# Mutating a nanobody against an HTH cro/C1-type domain-containing protein

Target, an HTH cro/C1-type domain-containing protein: MIDRPAQAGRYRHHRYRLAALFHHHHHNNHRETHHMTTTETAVEAPVEVYPPTYTEGLGELVRAHRMYLGLSQRDLAARLGMDRRDYQHIETGRDKCPPGLISKLDALSDEFAEQVDKVIAEAIASGGITIAVSNSGEPQDEWDRLVAGRAAIETDAEAPITLTIVGKQTTGRFAR

Starting nanobody, numbered sequentially along its chain: EVQLVESGGGLVQAGGSLRLSCVASGIINRDSRMAWYRQPPGNERDWVATIMGSMRIFADSVKGRFTVSRDNAKNTLYLQMNSLEPEDTATYYCWDSYNDIWGQGTLVTVSS

Predicted starting complex, target first:
């Protein structure tokens, strides 16, 4: 019906996210894991300098968010409203990570994870679902493809998610 | 206040097709989750299909036969139903998650 999906067991999957992004954020009061933002507040870098080329720094954390999302540098830069080259220089550690960027990435990663959880919850409530995604190449369509793909990989074995492309059906259509 | 109005229901023979429309009469969030449900006679309302962004999500009972789409310029949600079966007979309802509202429904009857 219109019943809400049962609470999903997605929490085990975000252990990877906790390692990089850990912060407390819940929806529906899910009092599970004690998230914490992968907080750049860890000003454990006491120096005023930018991350050096030989040390792990904020550029690697920026890259980790992008890899978690599955986005290209171009698509993430566009979503952040940044020039692509400026983004690239930050990710590689050539340029300083500007204030607020890590917080934006945390929020974006949380939004992605929440959307994945909602899709999985729907699959669980229905005992399995089929999702048709658009492969237009448009940034929002690519985001939605990534959400659907992540959900399909992470879903419960008892709640399979089948992926198809908009406008293409697996069977049943007449030729012509 | 937002209202949803379904249309396009009617009597159709098995194997036939129908296209349902759901028109919103107010402001809806174009990225919001919208869905189609159906209530067969004497039964509870069952989920049919959801559109969320560009994802189109279907119950197993209708996959391959139904498609869902949205025209944001017209504030309209569509359900294209093909290869209809008598079991598809139901009142079909549109739902908008952002406003948590339902339409009044449109009856679809599939005769054998």
């Amino acid at each position: 019906m219109i019943d809400r999906p049962a609470q999903a067991g997605r929490y085990r999957h975000h252990r990877y996210r906790l390692a990089a992004l850990f912060h407390h954020h819940h929806h529906n009061n899910h009092r599970e894991t004690h998230h914490m933002t992968t907080t750049e507040t860890a000003v454990e870098a006491p120096v005023e300098v930018y991350p050096p080329t030989y040390t792990e720094g904020l550029g690697e954390l920026v890259r980790a968010h992008r890899m978690y999302l599955g986005l290209s540098q171009r698509d993430l830069a566009a979503r952040l409203g940044m020039d692509r080259r400026d983004y690239q220089h930050i990710e590689t550690g050539r340029d300083k990570c500007p204030p607020g960027l890590i917080s934006k990435l945390d929020a974006l990663s949380d939004e992605f994870a929440e959307q994945v959880d909602k899709v999985i919850a729907e699959a669980i409530a229905s005992g399995g679902i089929t999702i048709a995604v658009s492969n237009s190449g448009e940034p929002q369509d690519e985001w939605d493809r990534l959400v659907a793909g992540r959900a399909a990989i992470e879903t419960d074995a008892e709640a399979p998610i089948t992926l198809t492309i908009v406008g293409k059906q697996t069977t049943g259509r007449f030729a012509r | 206040e937002v209202q949803l109005v379904e249309s396009g229901g009617g009597l159709v023979q098995a194997g036939g097709s129908l296209r349902l429309s759901c028109v919103a009469s107010g402001i809806i969030n174009r990225d919001s989750r919208m869905a189609w449900y159906r209530q067969p006679p004497g039964n509870e309302r069952d989920w049919v299909a959801t559109i969320m962004g560009s994802m189109r999500i279907f119950a197993d009972s209708v996959k391959g036969r139904f498609t869902v789409s949205r025209d944001n310029a017209k504030n309209t949600l569509y359900l294209q139903m093909n290869s209809l079966e008598p079991e598809d007979t139901a009142t079909y309802y549109c739902w908008d998650s952002y406003n948590d509202i339902w339409g009044q429904g449109t009856l679809v009857t599939v005769s054998s």

All structures and binding effects described here are predictions, and none has been measured.

## Round 1: S54N

What does S54N, in the binder's CDR2 loop, do? Computed binding goes down sharply. S54 hydrogen-bonds to target D141 and D144, whereas the asparagine variant has no reliable placement on the target. The starting interface may depend on those serine bonds.

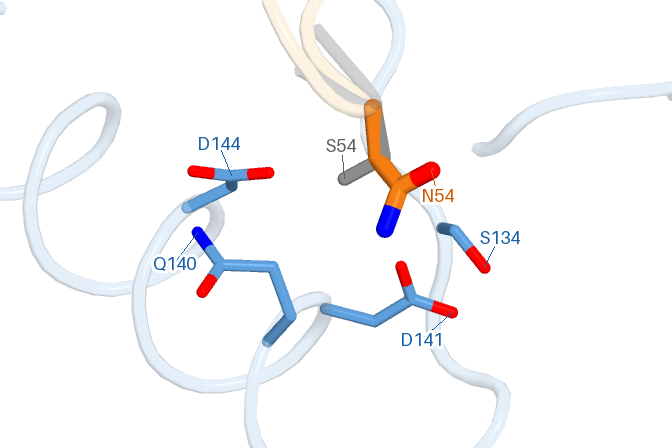
S54N overlaid on the parent pose near target D141 and D144, with the old side chain gray, the new one orange and target residues blue. Each close-up shows one of several predicted models, with close polar atoms joined by dashes; a bond that most other predictions lack is treated as absent in the text.

## Round 2: S54R

How does S54R fare at the same position? It is predicted to impair binding. A positive charge might seem suited to target D141 and D144, but no convincing complex emerges. Arginine may be too long to replace serine's close hydrogen bonds.

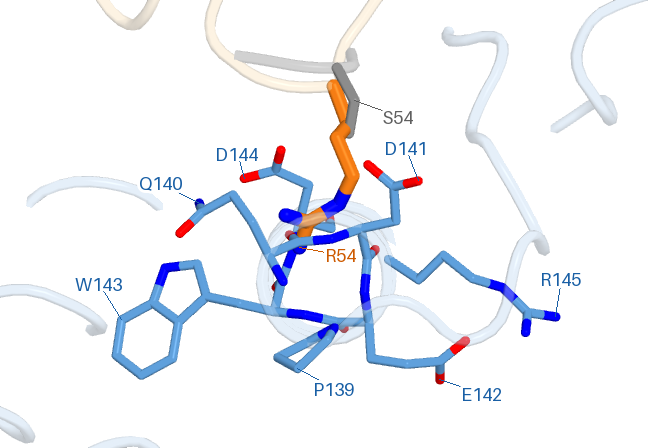
S54R overlaid on the parent pose, beside target residues P139 through R145.

## Round 3: M52S

What happens with M52S, also in CDR2? The variant is expected to be a stronger binder and becomes the parent sequence. M52 only grazes target V119 and D144, and S52 makes no lasting target contact. The contacts do not explain the gain, though a smaller residue may help the loop settle.

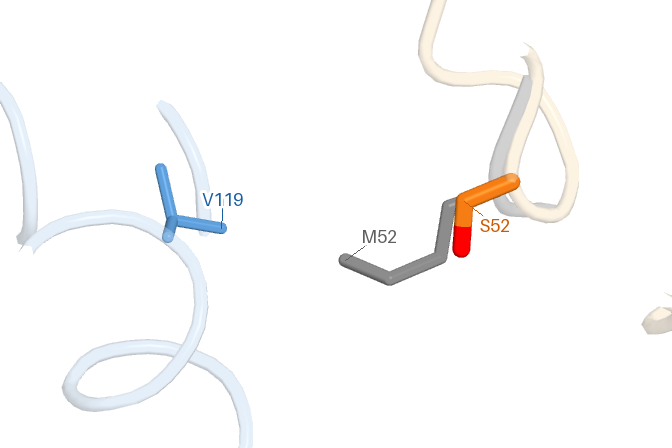
M52S with target V119.

## Round 4: S54N and R56L

What if the new parent sequence takes S54N and R56L in CDR2? The modelled interface deteriorates badly. Binder R56 pairs its backbone with target A132 and rests against target V166, while binder S54 holds the two aspartates. The variant cannot be placed with confidence, and leucine's own effect is not isolated.

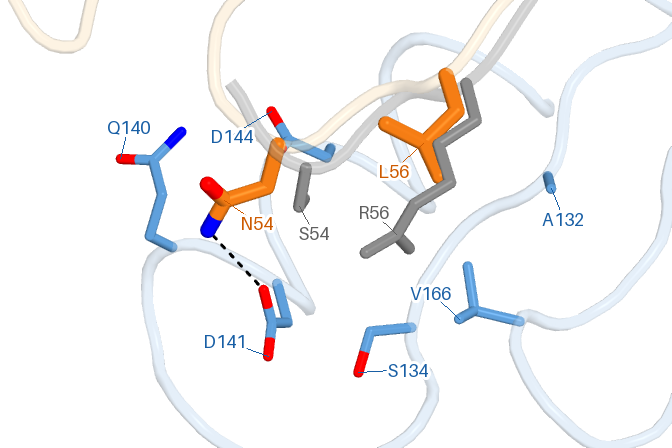
S54N and R56L with target A132, D141, D144 and V166.

## Round 5: D31Y and F58N

How do D31Y in CDR1 and F58N in CDR2 perform together? They are predicted to impair binding severely. Binder D31 has no stable target partner, and binder F58 forms a backbone hydrogen bond with target T130. With both replaced, the docking is uncertain, and this pair alone cannot show which mutation is responsible.

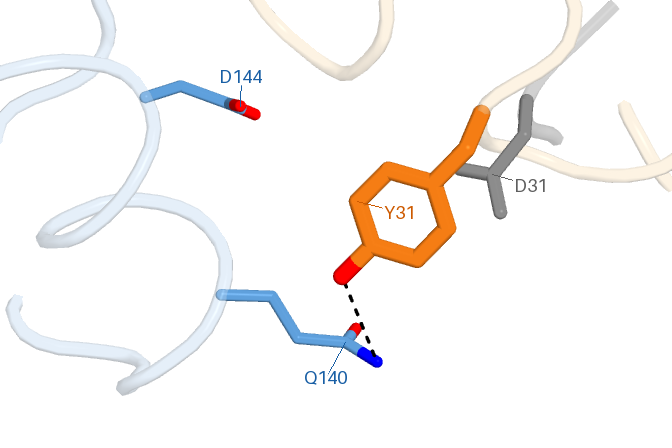
D31Y with target Q140 and D144.

## Round 6: D31Y

What does D31Y do alone? Computed binding again goes down steeply, so this mutation is enough to cause a large loss here. No dependable pose is found. Since binder D31 has no steady contact to lose, the contacts leave the result unexplained.

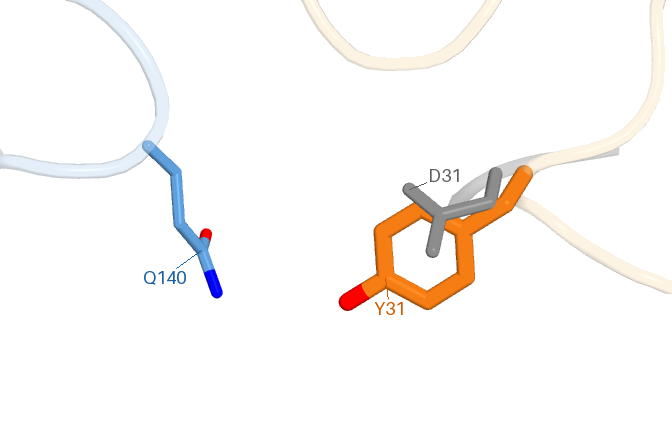
D31Y overlaid on the parent pose near target Q140.

## Round 7: R33G and I57L

What follows from R33G in CDR1 plus I57L in CDR2? The variant is expected to be a weaker binder, and its position on the target is unclear. Glycine removes the side chain that forms a salt bridge with target E122, while leucine reshapes the one lying against target I129 and I131. Either change could contribute.

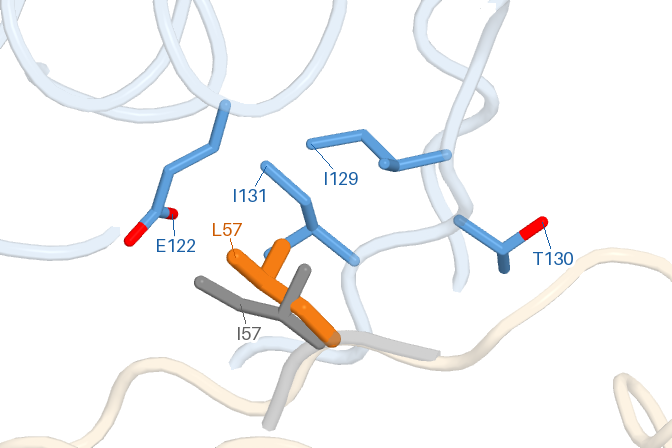
I57L overlaid on the parent pose near target E122, I129 and I131.

## Round 8: G53D and M55L

How does CDR2 respond to G53D with M55L? The modelled interface deteriorates greatly, leaving no credible pose. Binder G53 brushes target D144, so an aspartate there may be repelled. Binder M55 nestles among target V119, I131, D144, V147 and A148, where branched leucine may fit less well than flexible methionine. The two effects cannot be separated.

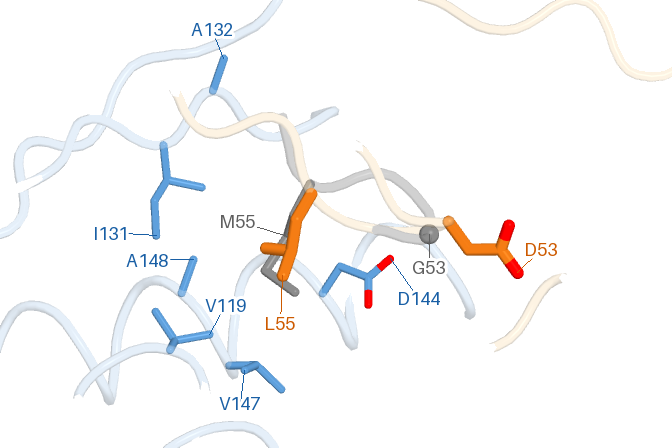
G53D and M55L overlaid on the parent pose near target V119, I131, D144 and V147.

## Round 9: S54N

What does S54N alone do now that the parent sequence carries M52S? It is predicted to impair binding heavily. As in round 1, a complex with serine bonded to target D141 and D144 gives way to an uncertain one. M52S is not enough to accommodate the swap.

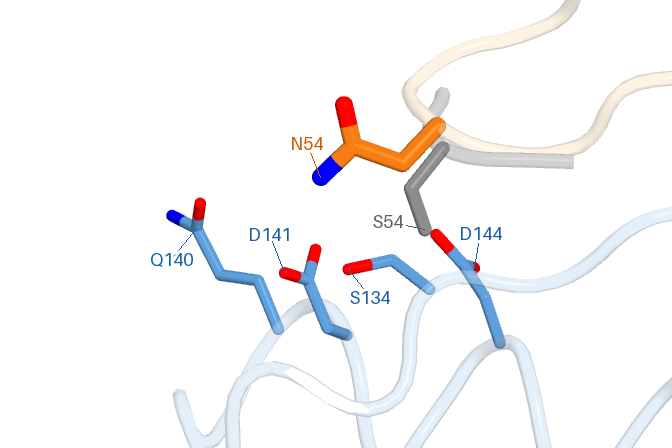
S54N overlaid on the parent pose near target S134, Q140, D141 and D144.

## Round 10: M55V and F58Q

What about M55V together with F58Q in CDR2? This is expected to be a much weaker binder, with no well-defined docking. Valine probably cannot reach as far as methionine into the target's largely hydrophobic patch. Glutamine could in principle keep the backbone bond to target T130, but neither mutation is tested alone.

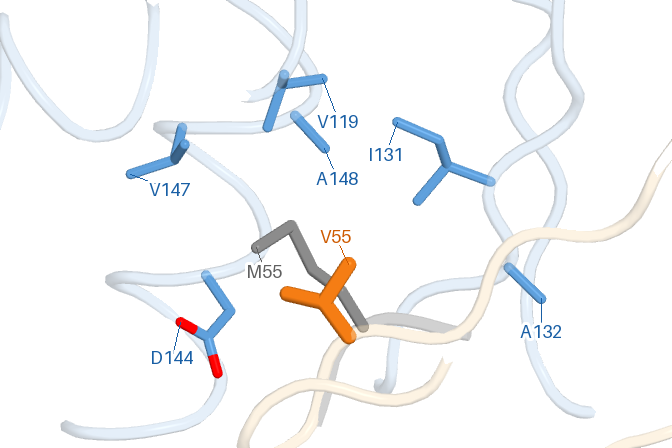
M55V overlaid on the parent pose near target V119, I131, V147 and A148.

## Round 11: I57K

Which way does I57K in CDR2 move the prediction? Computed binding goes far down. Binder I57 lies against target I129 and I131, and the lysine variant finds no trustworthy pose. Burying a charge against these nonpolar strand residues is probably costly, even with target E122 in the neighbourhood.

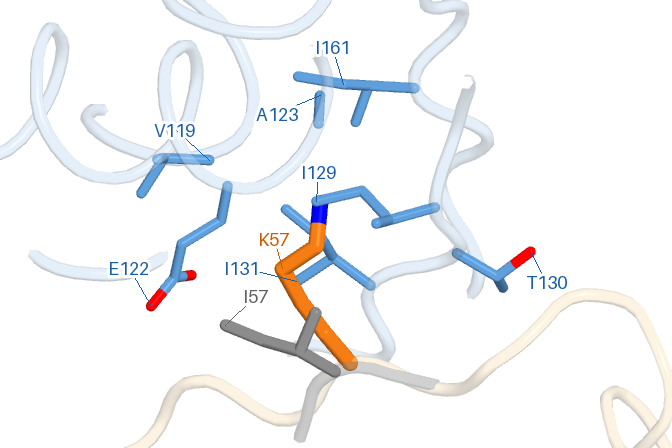
I57K overlaid on the parent pose near target E122, I129 and I131.

## Round 12: F58N and S97D

What comes of pairing F58N in CDR2 with S97D in CDR3? The modelled interface improves, and both mutations join M52S in the parent sequence. Binder S97 has no steady partner, but D97 forms a salt bridge with target K118. N58 keeps the backbone bond to target T130, which needs no aromatic ring.

Binder R33 also gains packing against target K118, as does binder T50 against target E122. The new charge pair is a plausible source of the gain, although its contribution is not isolated.

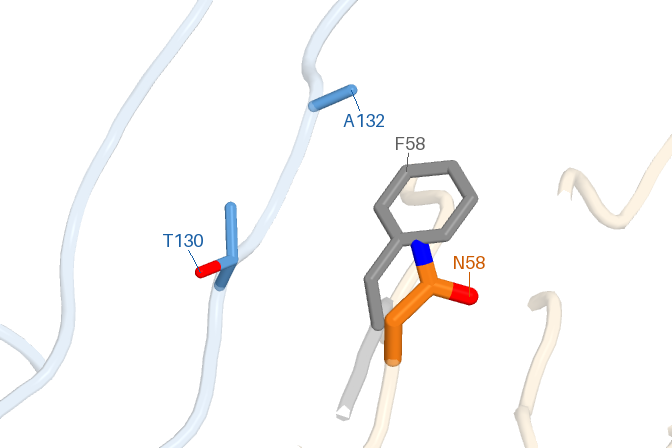
F58N with target T130 and A132.

## Round 13: D31Y

How does D31Y fare in this updated parent sequence? It is predicted to impair binding. Binder D31 now lightly touches target Q140, while Y31 finds no persistent contact. The ring seems to add bulk without gaining a partner in this setting.

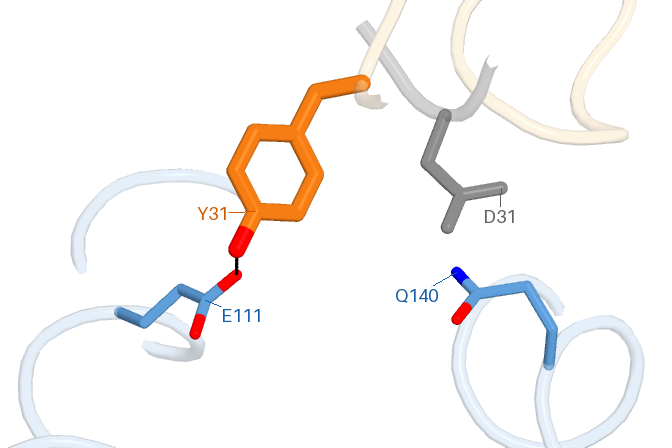
D31Y with target E111 and Q140.

## Round 14: R33T

What is the effect of R33T in CDR1? Computed binding goes down dramatically. Binder R33 lies along target K118 and forms a salt bridge with target E122. Short, neutral threonine keeps neither contact, and the nanobody adopts a different pose with T33 against target P98. This suggests that the arginine helps fix the binder on the target helix.

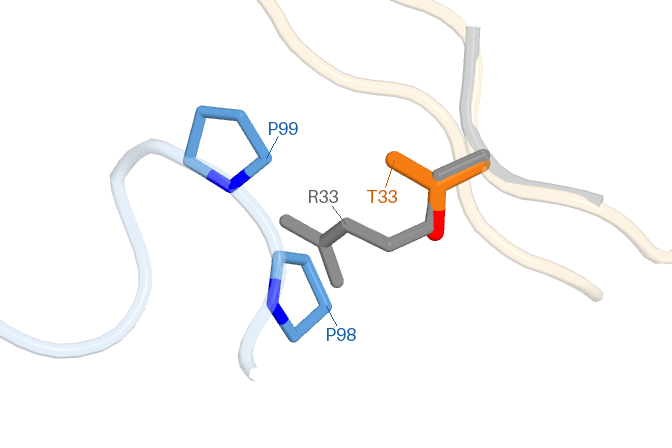
R33T near target P98 and P99, with the parent binder overlaid on the variant's pose.

## Round 15: T50K

What does T50K in CDR2 bring? The variant is expected to be a weaker binder. T50 touches and hydrogen-bonds to target E122, and K50 keeps the packing while forming a salt bridge instead. However, binder D97 loses its bridge to target K118, and binder M55 loses contact with target V147. The new charge pair apparently costs more elsewhere than it supplies.

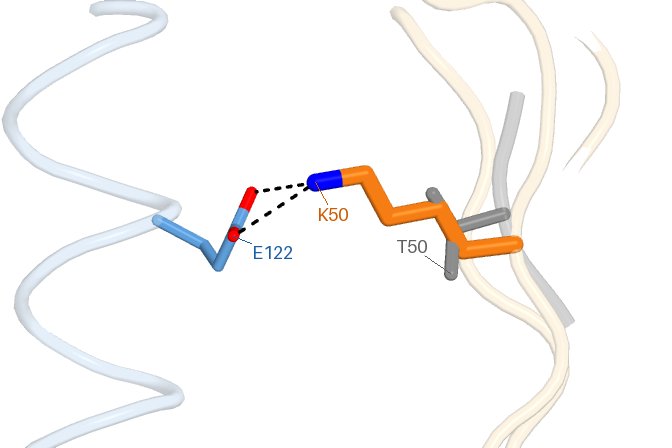
T50K with target E122.

## Round 16: S54N

How does S54N behave alongside M52S, F58N and S97D? Computed binding goes up, and the mutation enters the parent sequence. N54 keeps the hydrogen bond to target D141 and the backbone bond to target D144, but loses serine's other bond to D144.

Binder W47 gains a hydrogen bond to target E122, and binder M55 gains packing with target V133 and a backbone bond to D144. Contacts from binder M55 to target V119 and from binder R56 to target V166 disappear. Only F58N and S97D distinguish this variant from that of round 9, so they may provide enough support for CDR2 to settle differently.

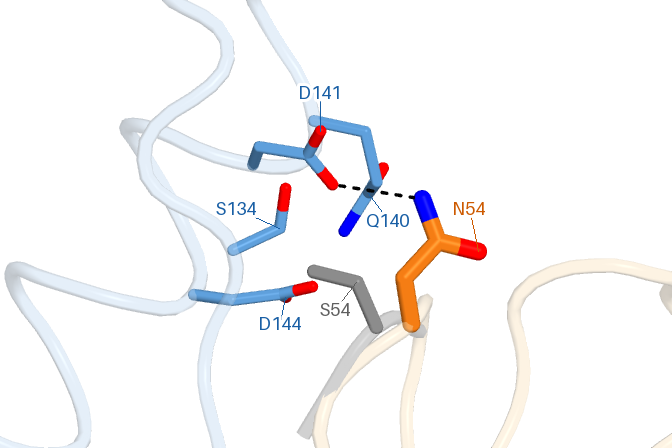
S54N with target S134, Q140, D141 and D144.

## Round 17: D31Y and R56L

What happens when D31Y in CDR1 accompanies R56L in CDR2? The pair is predicted to improve binding, and both are carried forward. Y31 rests against target Q140, which D31 only skims. L56 preserves the backbone bond to target A132 and restores contact with target V166, a natural nonpolar partner for leucine. Tyrosine may be helping in this context, or leucine may be outweighing its cost.

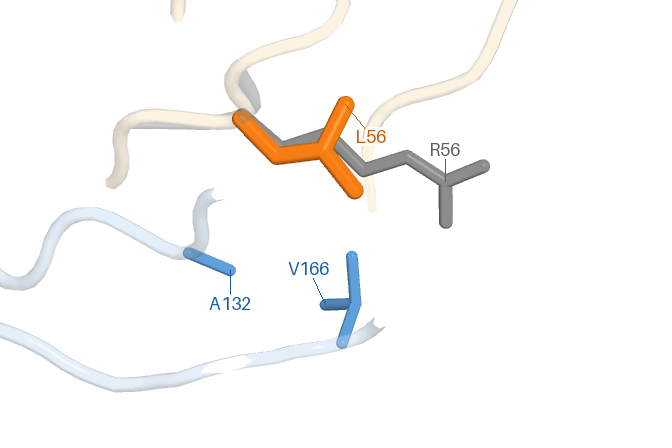
R56L with target A132 and V166.

## Round 18: G53Q

Where does G53Q in CDR2 lead? The modelled interface deteriorates severely. Binder G53 sits just within reach of target Q140 and D144, and the glutamine variant has no reliable placement. There may be little room for a side chain, or the loop may need glycine's backbone freedom.

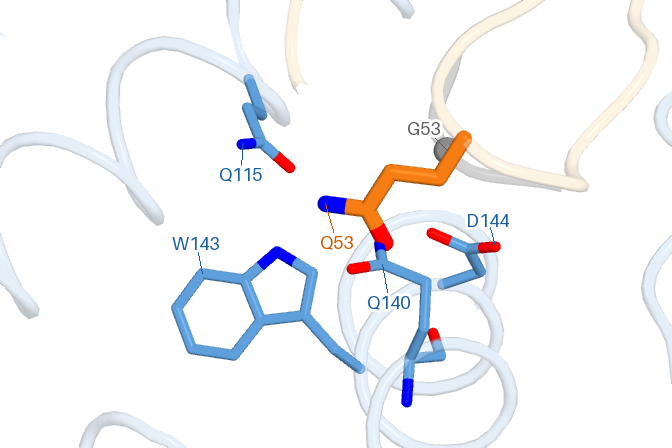
G53Q overlaid on the parent pose near target Q115, Q140, W143 and D144.

## The design with D31Y, M52S, S54N, R56L, F58N and S97D

The best design overall comes from round 17. It is expected to be a much stronger binder than the starting nanobody, and its interface is predicted with confidence.

Its sequence is: EVQLVESGGGLVQAGGSLRLSCVASGIINRYSRMAWYRQPPGNERDWVATISGNMLINADSVKGRFTVSRDNAKNTLYLQMNSLEPEDTATYYCWDDYNDIWGQGTLVTVSS

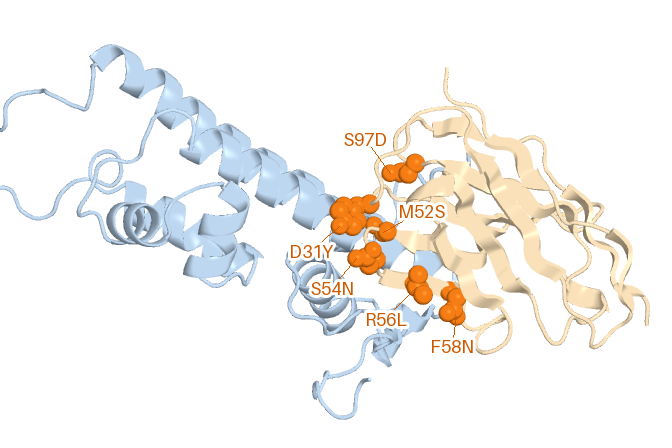
The whole final complex, with the target pale blue, the binder pale orange and side chains that differ from the start as orange spheres.

## What this target wants from a binder

The predictions favor a binder that pairs backbones with the target's strand and adjoining loop: binder L56 with target A132, N58 with T130, and framework D60 with G128. Nonpolar side chains support this pairing. Binder M55 meets target I131, V133 and V147, binder I57 meets target I129 and I131, and binder L56 meets target V166. From the framework, W47 covers target E122, S126 and I129, while K63 rests on target T130.

Around that core, the predictions favor matched polar groups. Target E122 takes a positive arginine at binder position 33 and hydrogen bonds from binder W47 and T50, while target K118 takes an aspartate at binder position 97. Target D141 and D144 suit a compact hydrogen-bonding residue at binder position 54, with asparagine preferred to serine only once F58N and S97D are present. Small residues are favored at binder positions 52 and 53.

In the binder, the predictions argue against shortening R33, enlarging G53, placing lysine at 50 or 57, or placing arginine at 54. Replacing M55 also looks risky, though it is tested only in pairs. Both S54N and D31Y appear in predicted losses and gains, so each is best judged within the sequence that carries it.